Side-chain changes in a minibinder against FliH

This site on the flagellar assembly protein FliH posed a problem of mixed chemistry. Its helices presented a long stretch of leucine, isoleucine, valine and alanine, interspersed with lysine, glutamate and arginine. A binder had to cover the nonpolar surface while leaving charged groups with either water or a partner.

Target sequence: MLHRKVRPYVPLSFDENKKTPQESKINEEIIKKGYEEGFNKGYKEGFNEGVKKGYEEGFNKGQKEIKEKSDELSKTTEVFKNLIKELREFKHKQIESLLPQILKLAFQIAEKVVATKISLDKEATLSIVKEALKTIPLSEEKIIIKISPEDYDYISQKIDELEIDRASIQIEPSDEIKGGCSIETQSQHIVSTVEQRLKEIENALNSILSQ

Starting binder, 94 residues: SGEEQRKVIEKAIEIVRKIAEGSENEDEADEIVEELEKAKEEPSIEKVILAIAAVATVMLLVPGDTVKDIAEELRELRRLIPEAIREEIRRRSQ

Predicted complex (target, then binder):
């Protein structure tokens, strides 16, 4: 791998002189060498500092973005790892009473993963809002979107940027919503909160299982 | 070894892809599918549970009437799990 340090080529400051210079010529060379050394030092220092600053800036920004994404994945992975560890301990006790317990554990894992994702990534809430809006007939003219206070600023900004072709969208914060959204229109109330959707999934799959 | 457990993981992959198709969550579903593909190569009951959790996770993240849209696929997933469990019991008996 090539060395990342860049050094400008520094030309030889003087050629070997075939004729010995006189004392007065030596004095002129000392002055010229002083100017050349000052310019070369300033150029080298400016170039090195400019390269260092540019590289550090780009690297630091890239490092921060990677760090933030890595932290999000690491927290999600930690939740999975902790639940796997609990599962391994449970495994020693109960292999044979099986399908309902497996689904319960899977739902507990999913609940914690989603809660972590929502707290770390505002795009998750935006995706829920966008998909819920698709289910509303275009004939509905007044739409109120309720979301958590933590998501309010981000979703309000992004909904404005999306330029949705609907007559009226109003976004309201609600302390009752921990994640996802609730949408009210004149004729409909669509609940896409994480809490309600988890209950629906549990009921559907537990009904399939229980009997 | 692990054939029945692998079937559950394969069905979970199919369901995750179907739920997330065309949604804002395709990138995350792709990451989940990548992990499930790895799990499929060395199946275990723990990986079966993680595969089911992955399905539920994507169902929670992708809005809409997901249960209704994939009800048949969920029944098929549920139908596969008892044999995957029976496979684990046999493995532990010897």
């Amino acid at each position: 791998m090539l060395h990342r340090k860049v050094r400008p080529y520094v030309p030889l400051s003087f050629d070997e002189n075939k004729k010995t210079p006189q004392e007065s010529k030596i004095n002129e060379e000392i002055i010229k060498k002083g100017y050349e050394e000052g310019f070369n030092k300033g150029y080298k220092e400016g170039f090195n500092e400019g390269v260092k600053k540019g590289y550090e800036e780009g690297f630091n920004k890239g490092q921060k973005e990677i760090k933030e994404k890595s932290d999000e994945l690491s927290k999600t992975t930690e939740v999975f790892k902790n639940l796997i560890k609990e599962l391994r301990e449970f495994k020693h006790k109960q292999i044979e009473s099986l399908l309902p317990q497996i689904l319960k554990l899977a739902f507990q894992i999913a609940e914690k993963v989603v809660a972590t994702k929502i707290s770390l990534d505002k795009e998750a809430t935006l995706s829920i809002v966008k998909e819920a809006l698709k289910t509303i007939p275009l004939s509905e003219e007044k739409i109120i979107i309720k979301i958590s206070p933590e998501d309010y600023d981000y979703i309000s900004q992004k909904i404005d940027e999306l330029e949705i072709d609907r007559a009226s969208i109003q976004i309201e914060p609600s302390d009752e919503i921990k994640g996802g959204c609730s949408i009210e229109t004149q004729s409909q109330h669509i609940v896409s909160t994480v809490e309600q959707r988890l209950k629906e999934i549990e009921n559907a799959l537990n009904s399939i299982l229980s009997q | 070894s692990g054939e029945e457990q692998r079937k559950v993981i394969e069905k979970a992959i199919e369901i995750v892809r179907k739920i997330a198709e065309g949604s804002e969550n395709e990138d995350e579903a792709d990451e989940i599918v990548e992990e499930l593909e790895k799990a499929k190569e060395e199946p275990s009951i723990e990986k079966v549970i993680l595969a089911i959790a992955a399905v539920a996770t994507v169902m929670l993240l992708v809005p809409g009437d997901t249960v209704k849209d994939i009800a048949e696929e969920l029944r098929e997933l549920r139908r596969l799990i008892p044999e995957a469990i029976r496979e684990e019991i046999r493995r532990r008996s010897q």

The binder began with helix 3 against the target's I102 to V114, helix 4 against residues including L99 and L205, and the connecting loop beside the target's R197. All structures and effects on binding described here came from computation, and none was measured.

Round 1. Changing the binder's A to W at position 53 and P to A at position 63 was expected to reduce affinity sharply. A53 in helix 3 had rested against the target's A106 and I109, and P63 in the loop against I128 and E131. The variant could not be placed reliably on the target. Tryptophan may have crowded the interface, or losing proline may have loosened the loop, but neither change was tested alone, and neither was kept.

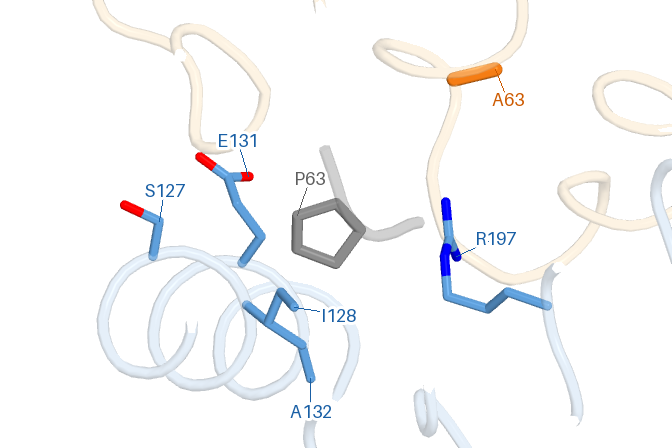
P to A at position 63, overlaid on the earlier pose, with the old side chain gray, the new one orange and target residues including I128 and E131 blue. Each close-up shows one of several predicted models, with close polar atoms joined by dashes; a bond that most other predictions lack is treated as absent in the text.

Round 2. L to V at position 60, in helix 3, was expected to enhance affinity greatly, giving the best design so far. Leucine had touched the target's A110, V114, R197, L198 and I201. Valine gave up A110 and I201 but gained V194 and a backbone hydrogen bond to R197. Elsewhere, the binder's E24 lost its salt bridge to the target's K130. The shorter side chain probably let the helix end settle more comfortably.

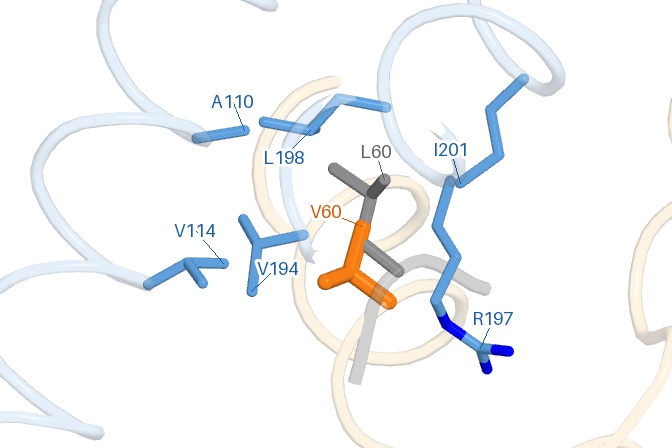
L to V at position 60, among the target's V114, V194, R197 and L198.

Round 3. With D to V at position 65, affinity was expected to rise, and the change was carried forward. This loop aspartate had made no lasting target contact. Valine formed a backbone hydrogen bond to the target's R197, while the binder's V62 lost its own. Since the new bond used the main chain, the benefit may have come from loop shape or from removing an unpaired charge.

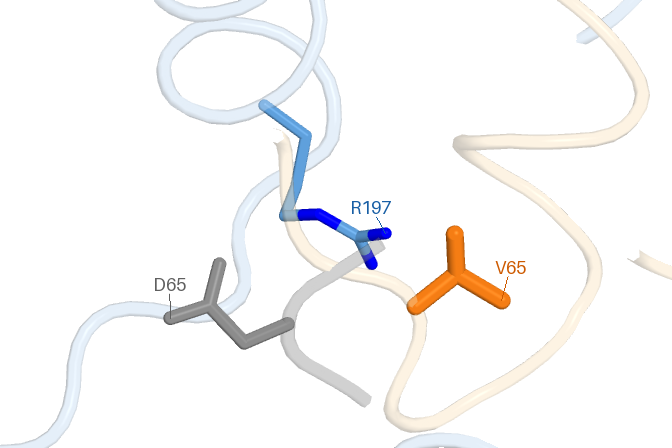
D to V at position 65, beside the target's R197.

Round 4. L to M at position 74 and R to K at position 78, both in helix 4, left expected affinity about the same and were not retained. Methionine met the target's L205 as leucine had. Lysine also held L205 but lost arginine's contacts with L99 and I208. Both changes preserved chemical character, which may explain the tolerance.

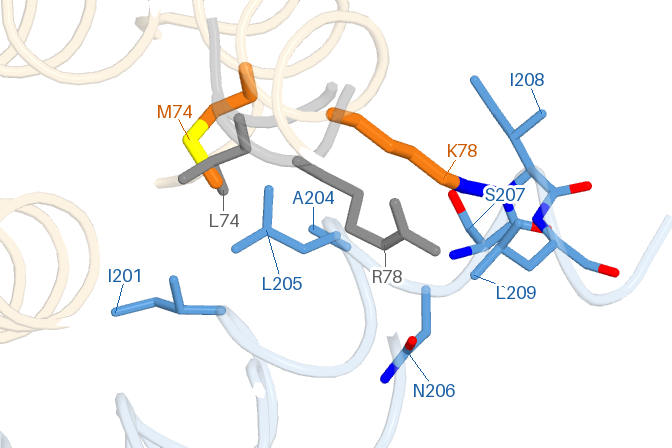
L to M at position 74 and R to K at position 78, with the target's I201, L205 and I208.

Round 5. V to Y at position 60 was expected to reduce affinity, so valine stayed. Tyrosine reached the target's I128 and hydrogen-bonded to the backbone of S192, but lost the L198 contact and the backbone bond to R197. With leucine and tyrosine both behind valine, this spot appeared to suit a compact side chain.

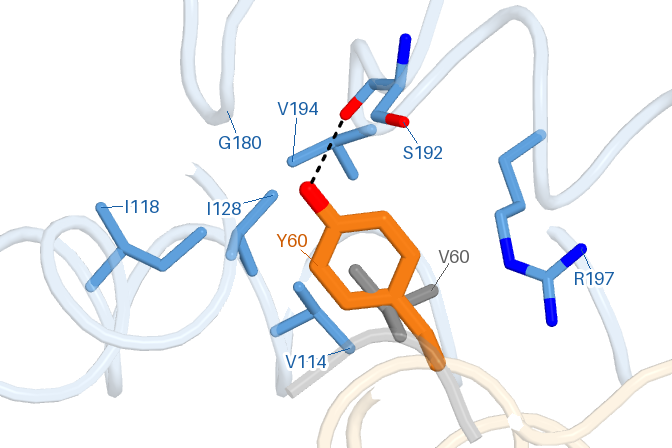
V to Y at position 60, with the target's V114, I128, S192 and R197.

Round 6. Combining I to L at position 52 with R to W at position 78 brought a large drop in expected affinity, and both were discarded. I52 in helix 3 had packed against the target's L103 and A106, whereas leucine only grazed I102 and A106. Tryptophan exchanged arginine's partners for L103 and L209. The binder shifted, and its I49 left the target's I102. Either altered branching or the bulky ring could have been responsible.

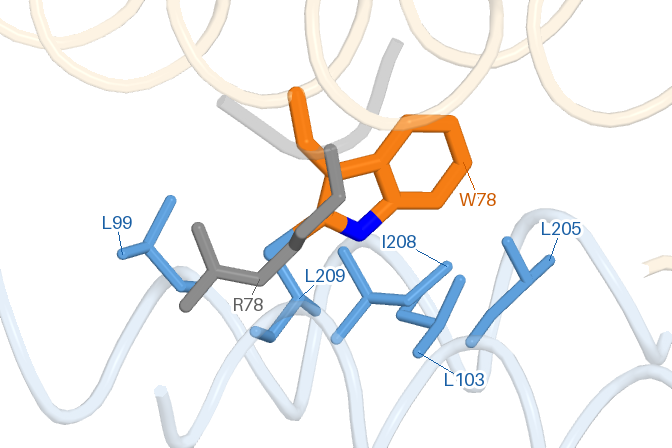
R to W at position 78, with the target's L99, L103, L205, I208 and L209.

Round 7. L to I at position 50 was expected to make little difference to affinity and was not adopted. Leucine in helix 3 had touched the target's I109, while isoleucine found no consistent partner, suggesting that this contact contributed little.

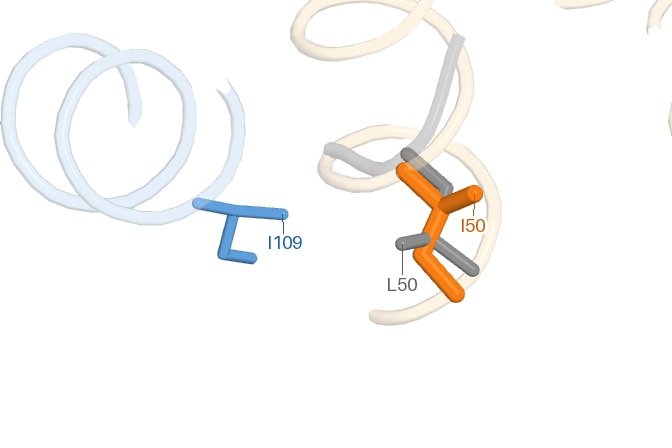
L to I at position 50, with the target's I109.

Round 8. Expected affinity fell with R to Y at position 78, and arginine remained. Tyrosine kept the target's L205 and I208, lost L99 and added L103 and L209 as the binder moved. Taken with the lysine and tryptophan variants, this suggested that a flexible, positively charged chain suited the position better than a ring, despite its nonpolar neighbours.

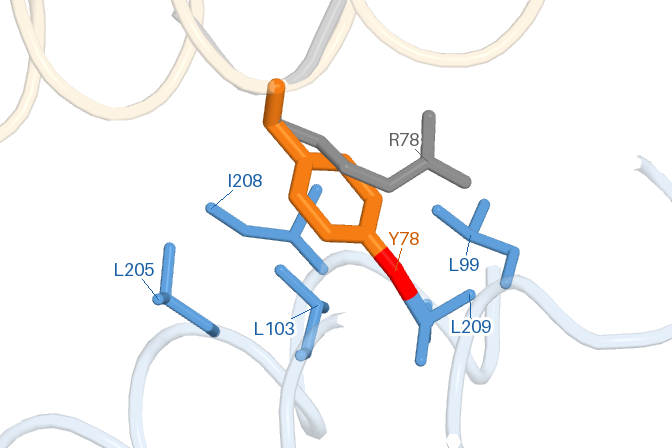
R to Y at position 78, with the old binder overlaid on the new pose near the target's L103, L205 and L209.

Round 9. E to L at position 24 and I to L at position 81 were expected to leave affinity essentially unchanged. In its loop, E24 had only brushed the target's S127, whereas leucine lay against S127, K130 and E131 and made a backbone hydrogen bond to E131. Position 81 in helix 4 stayed on the target's L99. The binder repositioned, with gains and losses elsewhere that may have cancelled out. Neither change was kept.

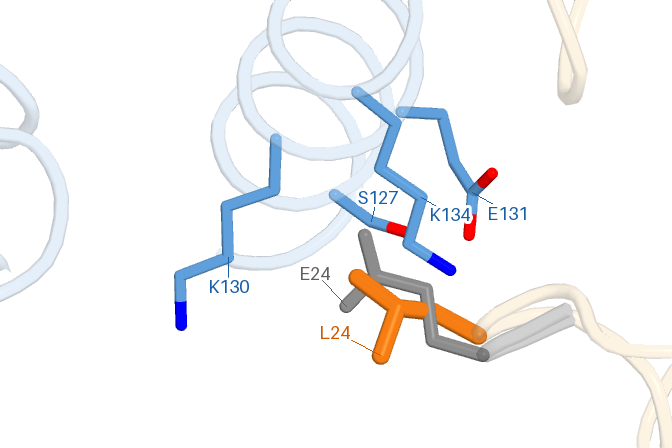
E to L at position 24, with the old binder overlaid on the new pose near the target's S127, K130, E131 and K134.

Round 10. After I to R at position 89, expected affinity stayed level with the best design so far, which stood. Isoleucine, late in helix 4, had only skimmed the target's I95 and L98. Arginine hydrogen-bonded to Q94, while the binder's I85 lost touch with I95. A peripheral hydrogen bond competes with water and perhaps offered little net gain.

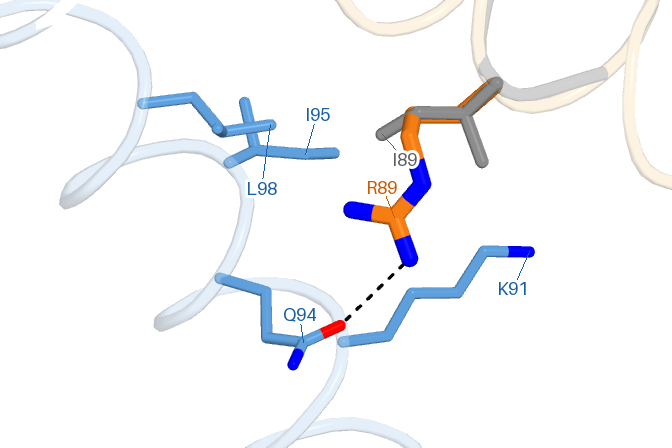
I to R at position 89, near the target's Q94, I95 and L98.

Round 11. On its own, I to L at position 81 had no appreciable effect on expected affinity and was set aside. Both isomers contacted the target's L99 and seemed to cover it equally well, although the pose moved and the binder's A53 gained the target's A110.

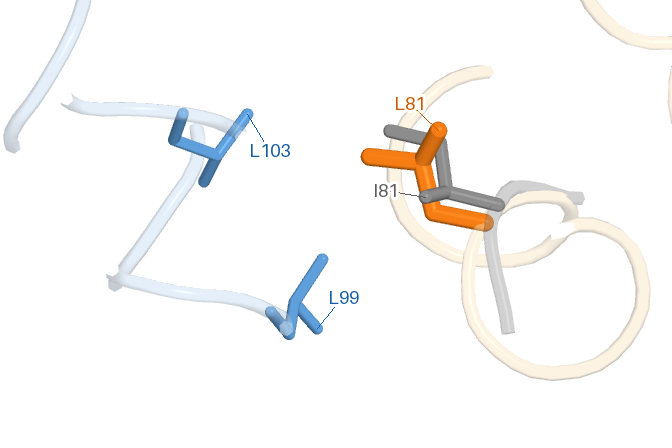
I to L at position 81, with the target's L99 and L103.

Round 12. G to N at position 64 and P to I at position 82 were expected to hold affinity roughly steady and were not carried forward. Glancing contacts became firmer, with the loop asparagine on the target's E131 and the helix 4 isoleucine on L99. However, the binder's L50, V67 and I85 lost the target's I109, A204 and I95, respectively, possibly offsetting those gains.

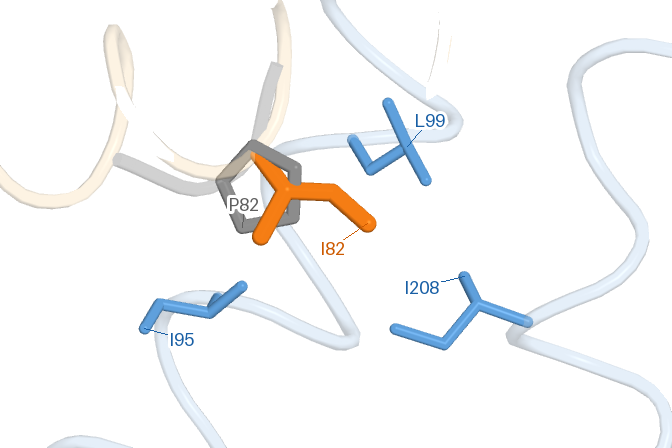
P to I at position 82, with the target's I95, L99 and I208.

Round 13. M to Y at position 59 and G to A at position 64 were expected to enhance affinity, and both entered the best design so far. Tyrosine in helix 3 preserved methionine's backbone bond to the target's R197 and its contact with I201, adding packing and hydrogen bonds with R197 and E200. Alanine met the target's K134, where glycine had grazed E131. The binder shifted, bonding its G22 backbone to K134 while losing some packing elsewhere. A ring with a hydroxyl plausibly suited this partly charged patch, but the two changes were never separated.

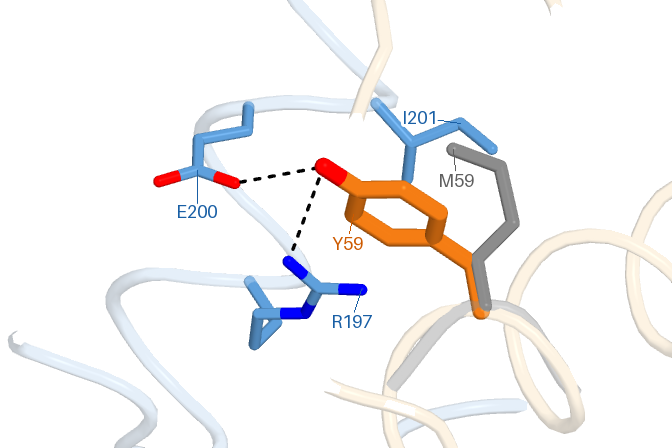
M to Y at position 59, with the old binder overlaid on the new pose beside the target's R197, E200 and I201.

Round 14. I to D at position 85 scarcely altered expected affinity and was not kept. Isoleucine in helix 4 had touched the target's L99 and I102, and aspartate retained only I102. The contacts did not explain why a charge was tolerated beside these nonpolar residues.

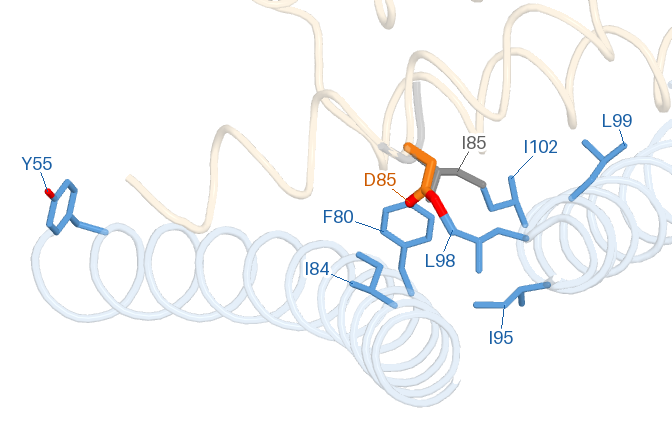
I to D at position 85, with target residues including L98, L99 and I102.

Round 15. For I to V at position 49, affinity was expected to remain much the same, and isoleucine stayed. Both side chains reached the target's I102, L105 and A106 from helix 3, so the extra carbon appeared dispensable.

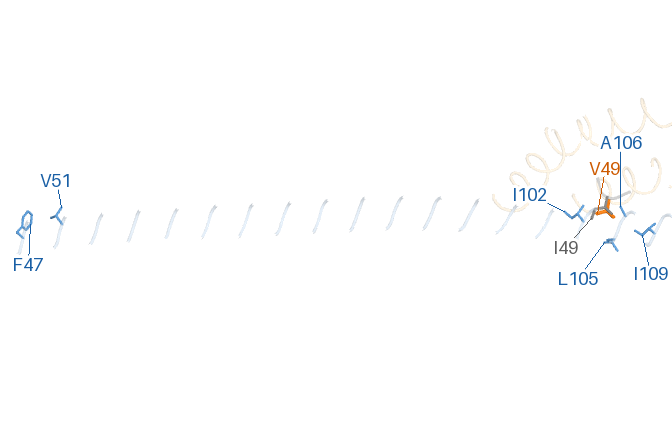
I to V at position 49, with the target's I102, L105 and A106.

The best design overall came from round 13 and carried Y59, V60, A64 and V65. Its expected affinity was far above that of the start.

Final sequence: SGEEQRKVIEKAIEIVRKIAEGSENEDEADEIVEELEKAKEEPSIEKVILAIAAVATVYVLVPAVTVKDIAEELRELRRLIPEAIREEIRRRSQ

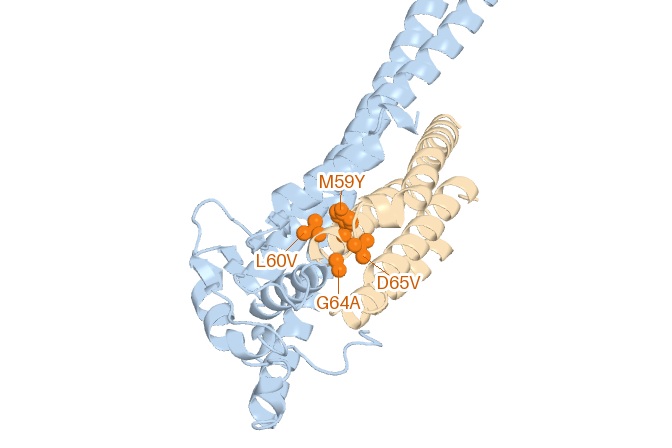
The final complex, with the target pale blue, the binder pale orange and side chains that differ from the start as orange spheres.

The predictions favored a binder with a nonpolar helix 3 face, including I49, I52, A53 and A56, against the target's I102 to I109, supported by L74 and I81 in helix 4. The gains clustered at binder positions 59 to 65, around the target's R197: compact valine at 60, valine over aspartate at 65, and tyrosine at 59 together with alanine at 64, with backbone groups available to bond to that arginine. Similar aliphatic residues were interchangeable at 49, 50 and 81, and 85 and 89 tolerated charge. The predictions argued against bulk at 60 and an aromatic ring at 78, where a long, basic side chain fared better. Tryptophan at 53, alanine at 63 and leucine at 52 also warranted caution, though each was seen only alongside another change.